Antibody Fv substitutions against the toxin HicA

The target was HicA from Chloroflexota, the toxin of a bacterial toxin-antitoxin pair. Its site lay mostly on beta strands and a connecting loop.

Target sequence: MTGLPPLKVREVVKGLQTLGFEKIRQKGGHAIFHHQDCRRALIPIHPAKTVSPYLLSDILKHLEIEENEFLRAAGRR

Starting Fv: VH: QVQLQESGAGLVKPSETLSLTCGVAGGSISGQYWSWIRQPPGKGLEWIGEISSSGGANYNPSLKSRVTISVDTSKSQFSLKLSSVTAADTAVYYCARLGSGGSDSLGFDYWGQGTLVTVSS VL: DIQMTQSPSILSASVGDRVTITCRASQSIKFALAWYQQKPGKAPTLVIYDADDLQSGVPSRFSGTESGTEFTLTISSLQPDDFATYYCQQWGGNPWTFGQGTKLEIK

Modelled complex:
């Protein structure tokens, strides 16, 4: 079980953008974010919904982002 | 219109380093993502890796230990080095641009013409 | 790695036929799929992006669909210029991967 709380989609997007990711494409309730170091993430982006802690933990693991670092970037710490 | 052209030696000896350069004309190299893709004769396409104008790169894990991609924004060029080549590295090598999210399409929308590199004694 | 499995490997058809090429992803990639056409001795050219969006300049007889992890490219009335090899390619995960290709040839 991850120590992440559920975050709203806007908080996840804020966290990614603060850490240098840009949204390069959006379609069908999902968006692709791409960093200048060529890391990528496919994110659900339905407004007003939350991203499950399990999904977010998996995304952060693949992006090699520490959970507390991400929470600070998202404005949750 | 963006135009890409590969250049470099077409013959490389086994165990040596394959080295190619892609020249970019008709558009900015900055703010875009650039890839190398190869195709062995008569076979399918394999993505090698990509680079941004800031120099951050992402490589196909199958090639990561042997590949380096570099960018020179002042020359509007990016390059490929593939070390320790064998006959299995014989292929047509393409450079390509990833269309970004603020433009028309997201996919490899511009490709170079391709250059055959043969690995042989 | 996300494997992209194309079928069929070779498709024989006549001018005027409706043809469908299928690509299946080994895991969800949502809309992150492109289709390319490649003629002998030439670089691939983009046909479909975002699974079902037609690239500018591509004839409207080309279309794409997405259902779960299954993607199709359809040519509604095959023309002589359409005989080529077709590749799908995903860009939803690392590394980016291509299907093995479908050669569309004249019957």
């Amino acid at each position: 079980m991850t120590g992440l709380p559920p975050l709203k989609v806007r908080e996840v997007v804020k966290g990614l953008q603060t850490l240098g990711f840009e949204k390069i494409r959006q379609k069908g309730g999902h968006a692709i974010f791409h960093h200048q170091d060529c890391r990528r993430a496919l994110i659900p982006i339905h407004p007003a919904k939350t991203v499950s802690p399990y999904l977010l933990s998996d995304i952060l693991k693949h992006l090699e982002i520490e959970e507390n670092e991400f929470l600070r970037a998202a404005g949750r710490r | 219109q963006v135009q890409l052209q590969e250049s470099g030696a077409g013959l490389v000896k086994p165990s040596e380093t394959l080295s190619l350069t892609c020249g970019v004309a008709g558009g900015s190299i900055s703010g875009q993502y650039w890839s190398w893709i190869r195709q062995p004769p008569g076979k399918g396409l394999e993505w090698i890796g990509e680079i941004s104008s800031s120099g951050g790169a992402n490589y196909n894990p199958s090639l990561k230990s042997r590949v380096t991609i570099s960018v020179d924004t002042s020359k509007s060029q990016f390059s490929l080095k593939l070390s320790s080549v064998t006959a299995a590295d014989t292929a047509v090598y393409y450079c390509a641009r990833l269309g970004s999210g603020g433009s028309d399409s997201l996919g490899f929308d511009y490709w170079g013409q391709g250059t055959l590199v043969t690995v042989s004694s | 790695d996300i494997q992209m499995t194309q079928s069929p490997s070779i498709l024989s058809a006549s001018v005027g036929d409706r043809v469908t090429i299928t690509c299946r992803a080994s895991q969800s990639i949502k809309f992150a799929l492109a289709w390319y056409q490649q003629k002998p001795g030439k670089a691939p050219t983009l046909v479909i992006y975002d699974a079902d969006d037609l690239q500018s300049g591509v004839p409207s007889r080309f279309s794409g669909t997405e259902s779960g992890t299954e993607f199709t490219l359809t040519i509604s009335s095959l023309q002589p210029d359409d005989f080529a090899t077709y590749y799908c390619q995903q860009w939803g995960g690392n590394p980016w991967t291509f299907g093995q290709g479908t050669k569309l040839e004249i019957k």

Binder residues are marked HC (heavy chain) or LC (light chain) and numbered sequentially along each chain; unmarked residues belong to the target. At the start, the heavy chain met I24, R25, H34, Q36, C38 and R40, while the light chain covered R25 to K27, H30, I32, R40 and L42. All structures, and every verdict on whether binding rose, fell or held, came from computation rather than measurement.

1. LC W96L, in CDR-L3, was predicted to bind better than the starting design and became the running best. The tryptophan had rested against R40, which the smaller leucine only grazed. HC S54 gained a hydrogen bond to Q36, while HC N58 and HC S105 lost theirs to C38 and R25. Removing bulk may have let the interface resettle, but the contacts gave no clear reason for the gain.

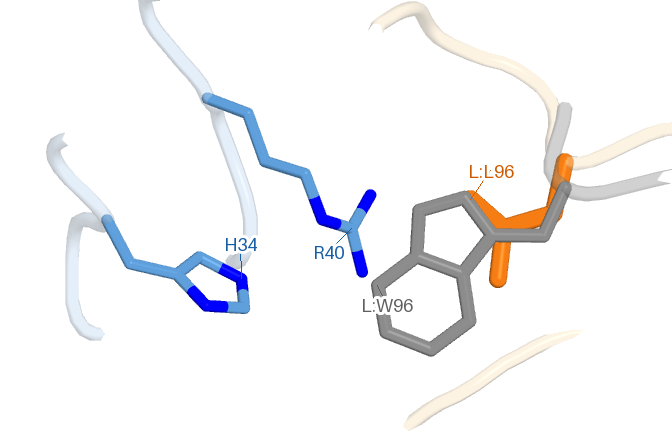
LC W96L near target H34 and R40, with the old side chain gray, the new one orange and target residues blue. Here and below, any dashes link polar atoms that lie close in one sampled model; the description keeps to bonds found in a majority of the models.

2. HC S54M with LC K30N left computed binding about level, and neither was kept. In CDR-H2, methionine still lay against Q36 but lacked the serine's hydrogen bond. In CDR-L1, asparagine preserved the lysine's contacts with H30 and L42 and added a hydrogen bond to H30. The loss and gain may have cancelled.

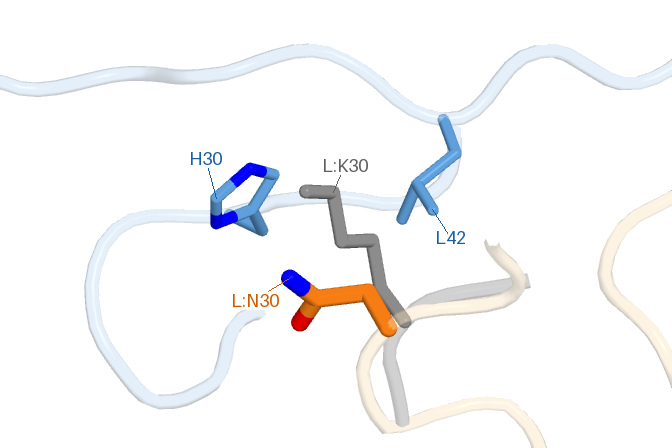
LC K30N beside target H30 and L42.

3. HC E50D, in CDR-H2, made no appreciable difference to predicted binding and was set aside. Aspartate retained both the contact with C38 and the salt bridge to R40, suggesting that either length of acid could serve this arginine.

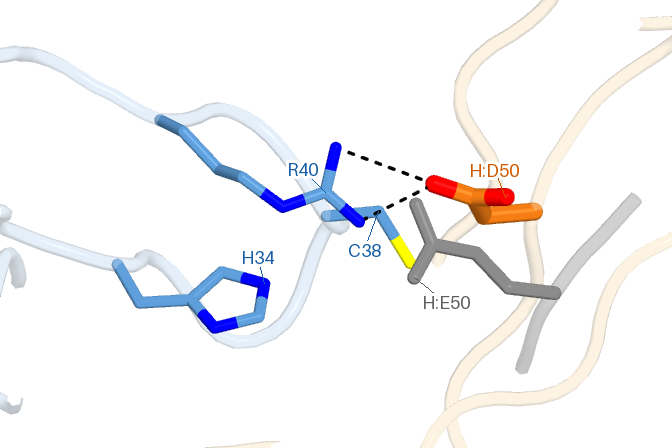
HC E50D with target H34, C38 and R40.

4. With HC G56E/L98D, computed binding went down. Both original residues had been marginal contacts. The CDR-H2 glutamate now pressed against Q36 and D37, and the CDR-H3 aspartate formed a salt bridge with R40, but HC S52 and HC S54 lost interactions with Q36. Crowding the loop or placing an acid near D37 may have outweighed the new bridge, though neither substitution was tested alone.

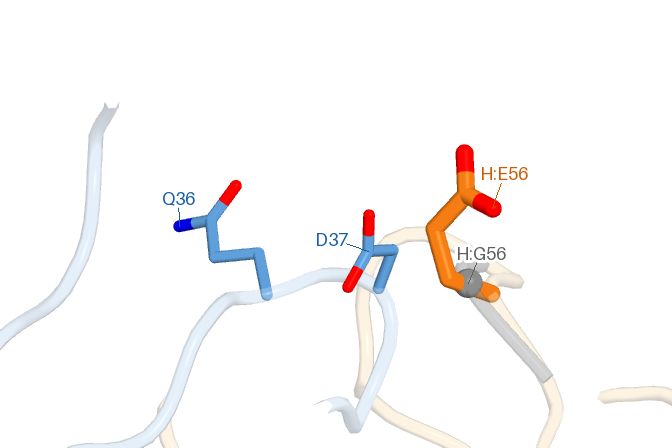
HC G56E next to target Q36 and D37.

5. HC Y33L, in CDR-H1, was predicted to destabilize the complex. Tyrosine had spanned H34 and C38, whereas leucine reached only H34, and HC S52 and HC S54 again lost interactions with Q36. A broad, flat ring probably supported this loop better than a branched side chain.

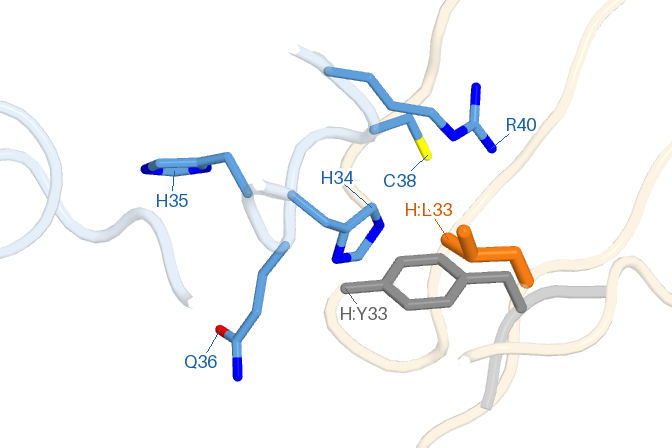
HC Y33L among target H34, H35, Q36, C38 and R40.

6. HC L98M, in CDR-H3, was predicted to bind about as well as the running best, which stood. Leucine had only brushed H34; the flexible methionine lay against R40. New light-chain contacts with L42 came alongside lost heavy-chain contacts with R25, Q36 and C38, apparently an even trade.

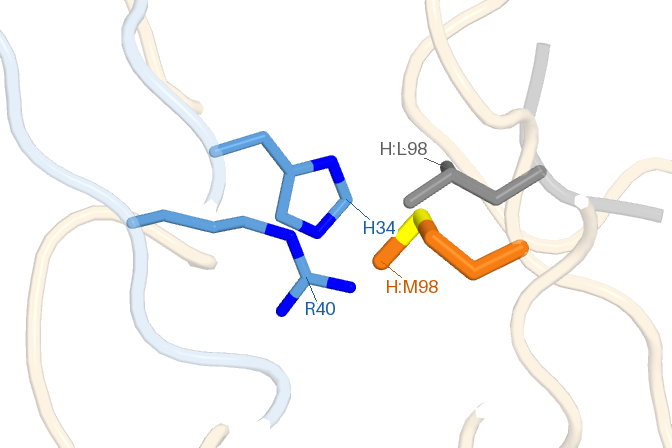
HC L98M with target H34 and R40.

7. HC G101K, in CDR-H3, was predicted to stabilize the complex and joined LC W96L in the running best. Glycine had scarcely reached I24, while lysine extended to a salt bridge with E22. HC E50 also gained a hydrogen bond to H34, and LC N94 engaged the C38 backbone and R40. The likeliest benefit was pairing with an acid at the edge of a largely basic site.

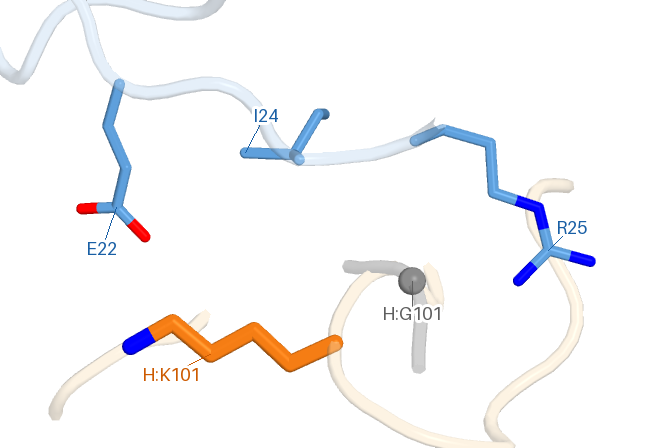
HC G101K near target E22, I24 and R25.

8. After HC A57K, in CDR-H2, computed binding was essentially unchanged, so the lysine was not retained. Like alanine, it stayed at the fringe of D37 and C38, forming no salt bridge. Hydrogen bonds elsewhere were reshuffled. Merely being near an acid seemed insufficient for a positive charge to help.

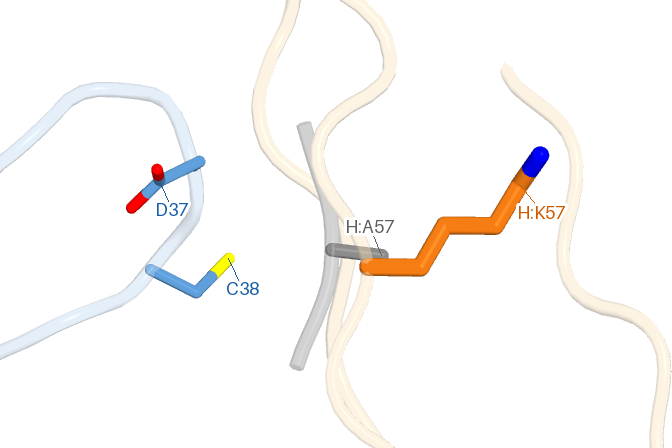
HC A57K beside target D37 and C38.

9. The HC S52E variant was predicted to bind worse. This CDR-H2 serine had hydrogen-bonded to both the backbone and the side chain of Q36. Glutamate touched Q36 without those bonds, and neighbouring HC S54 lost a bond to it too. A short hydroxyl, able to donate as well as accept, probably fitted where a long carboxylate could not.

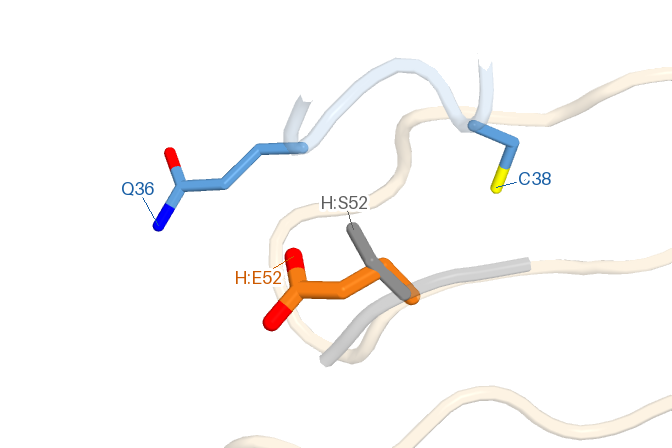
HC S52E with target Q36 and C38.

10. HC L98N had little effect on computed binding and was not carried forward. Leucine had made only glancing contact with H34 and R40, and asparagine merely skimmed R40. Together with the methionine result, this suggested a position tolerant of different uncharged side chains.

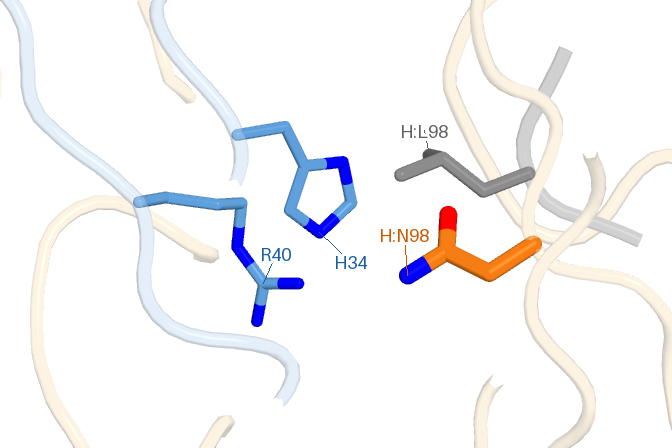
HC L98N near target H34 and R40.

11. HC Y33F/L106F left the predicted stability of the complex much the same, and the running best stayed. Phenylalanine at HC 33 kept the contacts with H34 and C38 and added Q36, hinting that the ring mattered more than the hydroxyl. At HC 106, in CDR-H3, phenylalanine covered I24 and R25 as leucine had.

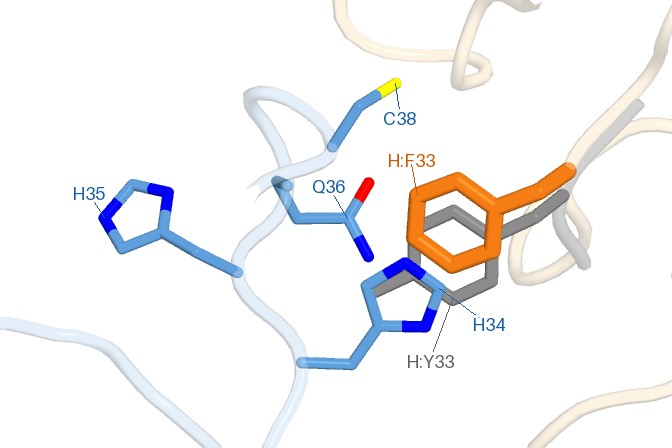
HC Y33F among target H34, H35, Q36 and C38.

12. HC G56Y/S105T sent computed binding down. Tyrosine leaned on D37, where glycine had hardly touched the loop, while the CDR-H3 threonine remained as peripheral to R25 as serine. Hydrogen bonds to R25, H34 and C38 disappeared elsewhere, although HC Y33 gained contacts. As in trial 4, losing the small, flexible glycine was a plausible but unisolated cause.

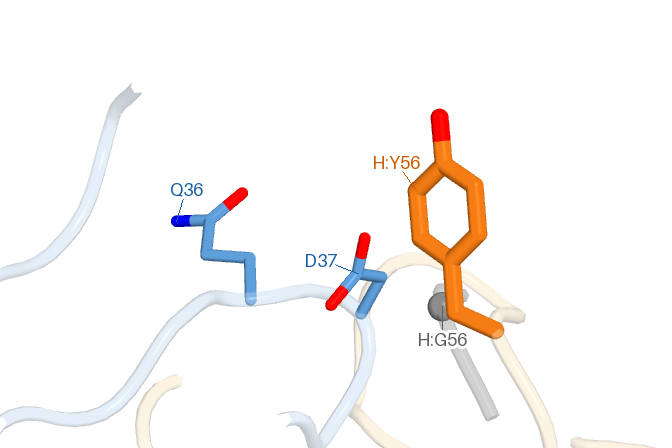
HC G56Y next to target Q36 and D37.

13. HC E50V/A57R, both in CDR-H2, was predicted to destabilize the complex. Valine still touched C38 but gave up the glutamate's salt bridge with R40 and hydrogen bond to H34. Arginine, like alanine, barely reached D37. Since aspartate at HC 50 and lysine at HC 57 had each been tolerated, the missing acid was the more likely cause.

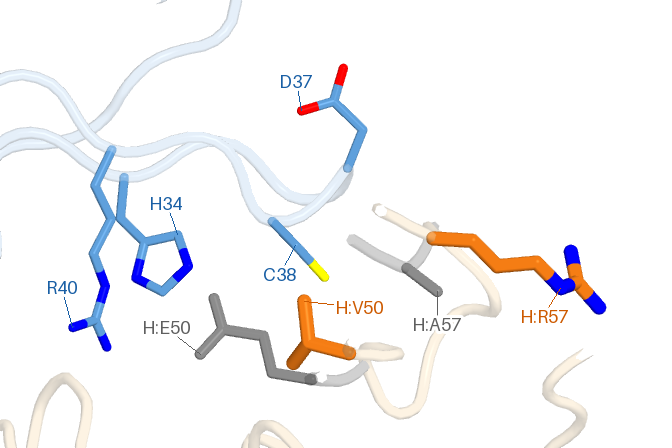
HC E50V/A57R with target H34, D37, C38 and R40.

14. With HC Y33T, the design was predicted to bind worse. Threonine made only faint contact with H34, C38 and R40, in place of the tyrosine's packing against H34 and C38, and CDR-H2 lost interactions with H34 and Q36. Read alongside leucine and phenylalanine, this pointed to a preference for an aromatic ring.

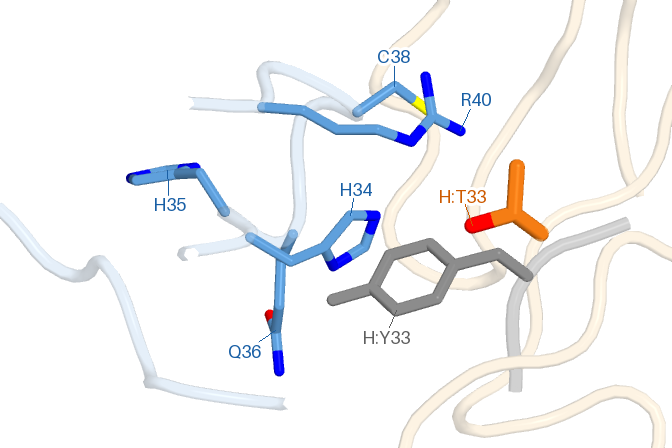
HC Y33T among target H34, H35, Q36, C38 and R40.

15. LC D50G, in CDR-L2, drove computed binding far down. The backbone hydrogen bond to K27 survived, but the salt bridge with R25 and the packing against K27 went with the side chain. LC D53 picked up a bridge to R25, which apparently could not replace a well-placed acid at LC 50. HC E50 and LC N94 also lost hydrogen bonds.

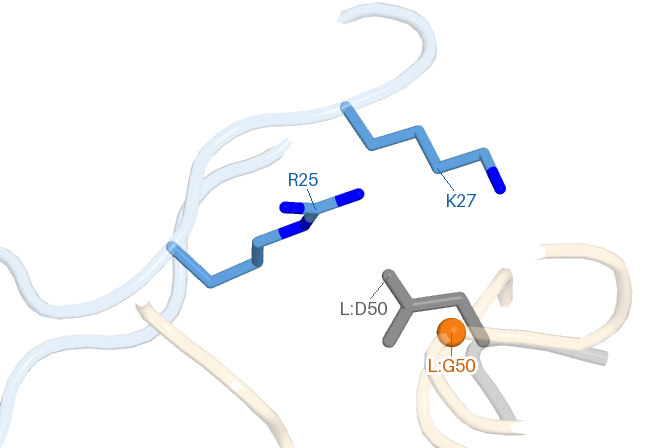
LC D50G beside target R25 and K27.

16. HC L106F with LC W91D was predicted to bind far better, and both entered the running best. In CDR-L3, a tryptophan lying against I32 gave way to an aspartate that formed a salt bridge with R25 and a backbone hydrogen bond to R40. Phenylalanine kept the leucine's contacts with I24 and R25. Because HC L106F had been part of a neutral pair in trial 11, the new acid probably contributed most, though it was never tested alone.

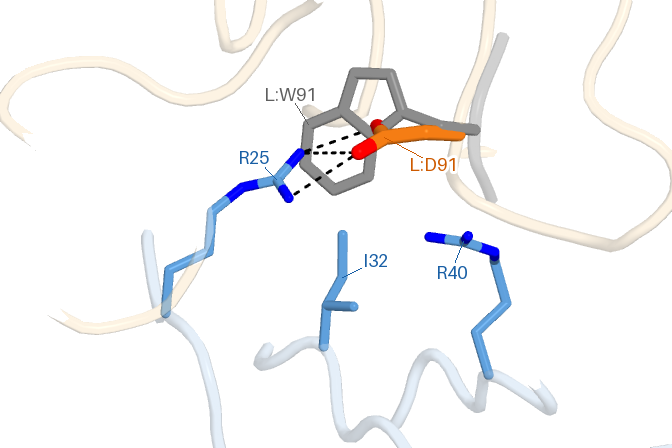
LC W91D with target R25, I32 and R40.

17. On making LC N94I, in CDR-L3, computed binding went down. Isoleucine stayed against R40 but could not reproduce the asparagine's hydrogen bonds to R40 and the C38 backbone, and LC L96 lost its packing with R40. The position appeared to need a polar group as well as bulk.

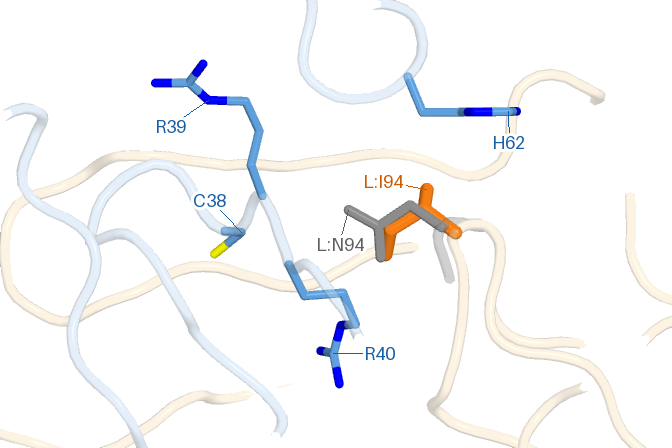
LC N94I near target C38, R39, R40 and H62.

The best design overall came from trial 16 and carried HC G101K/L106F and LC W91D/W96L. It was predicted to bind far better than the start, and its interface was modelled with confidence.

Final Fv: VH: QVQLQESGAGLVKPSETLSLTCGVAGGSISGQYWSWIRQPPGKGLEWIGEISSSGGANYNPSLKSRVTISVDTSKSQFSLKLSSVTAADTAVYYCARLGSKGSDSFGFDYWGQGTLVTVSS VL: DIQMTQSPSILSASVGDRVTITCRASQSIKFALAWYQQKPGKAPTLVIYDADDLQSGVPSRFSGTESGTEFTLTISSLQPDDFATYYCQQDGGNPLTFGQGTKLEIK

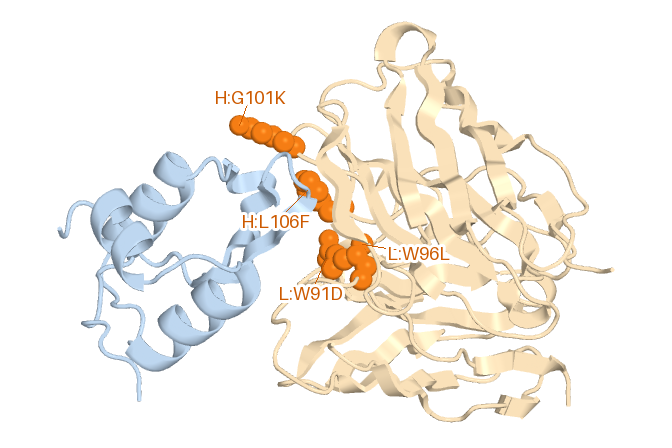
The whole final complex, with the target pale blue, the binder pale orange and side chains that differ from the start as orange spheres.

Against this site, the predictions favored charges placed where they could pair directly: acids at LC 50 and LC 91 for R25, glutamate or aspartate at HC 50 for R40, and lysine at HC 101 for E22. LC D52 and LC D53 paired with K27, and LC F31 lay across the strands, though these were never varied. Around the loop from H34 to C38, the models favored an aromatic ring at HC 33 and compact hydrogen-bonding side chains, notably serine at HC 52 and asparagine at LC 94. Leucine was preferred to tryptophan at LC 96, and either leucine or phenylalanine at HC 106 covered I24 and R25.

The predictions argued against removing the acids facing the arginines, above all LC D50, replacing the HC 33 ring with a smaller side chain, or trading the hydrogen bonds of HC S52 and LC N94 for packing alone. Less certainly, they also disfavored large side chains at HC 56.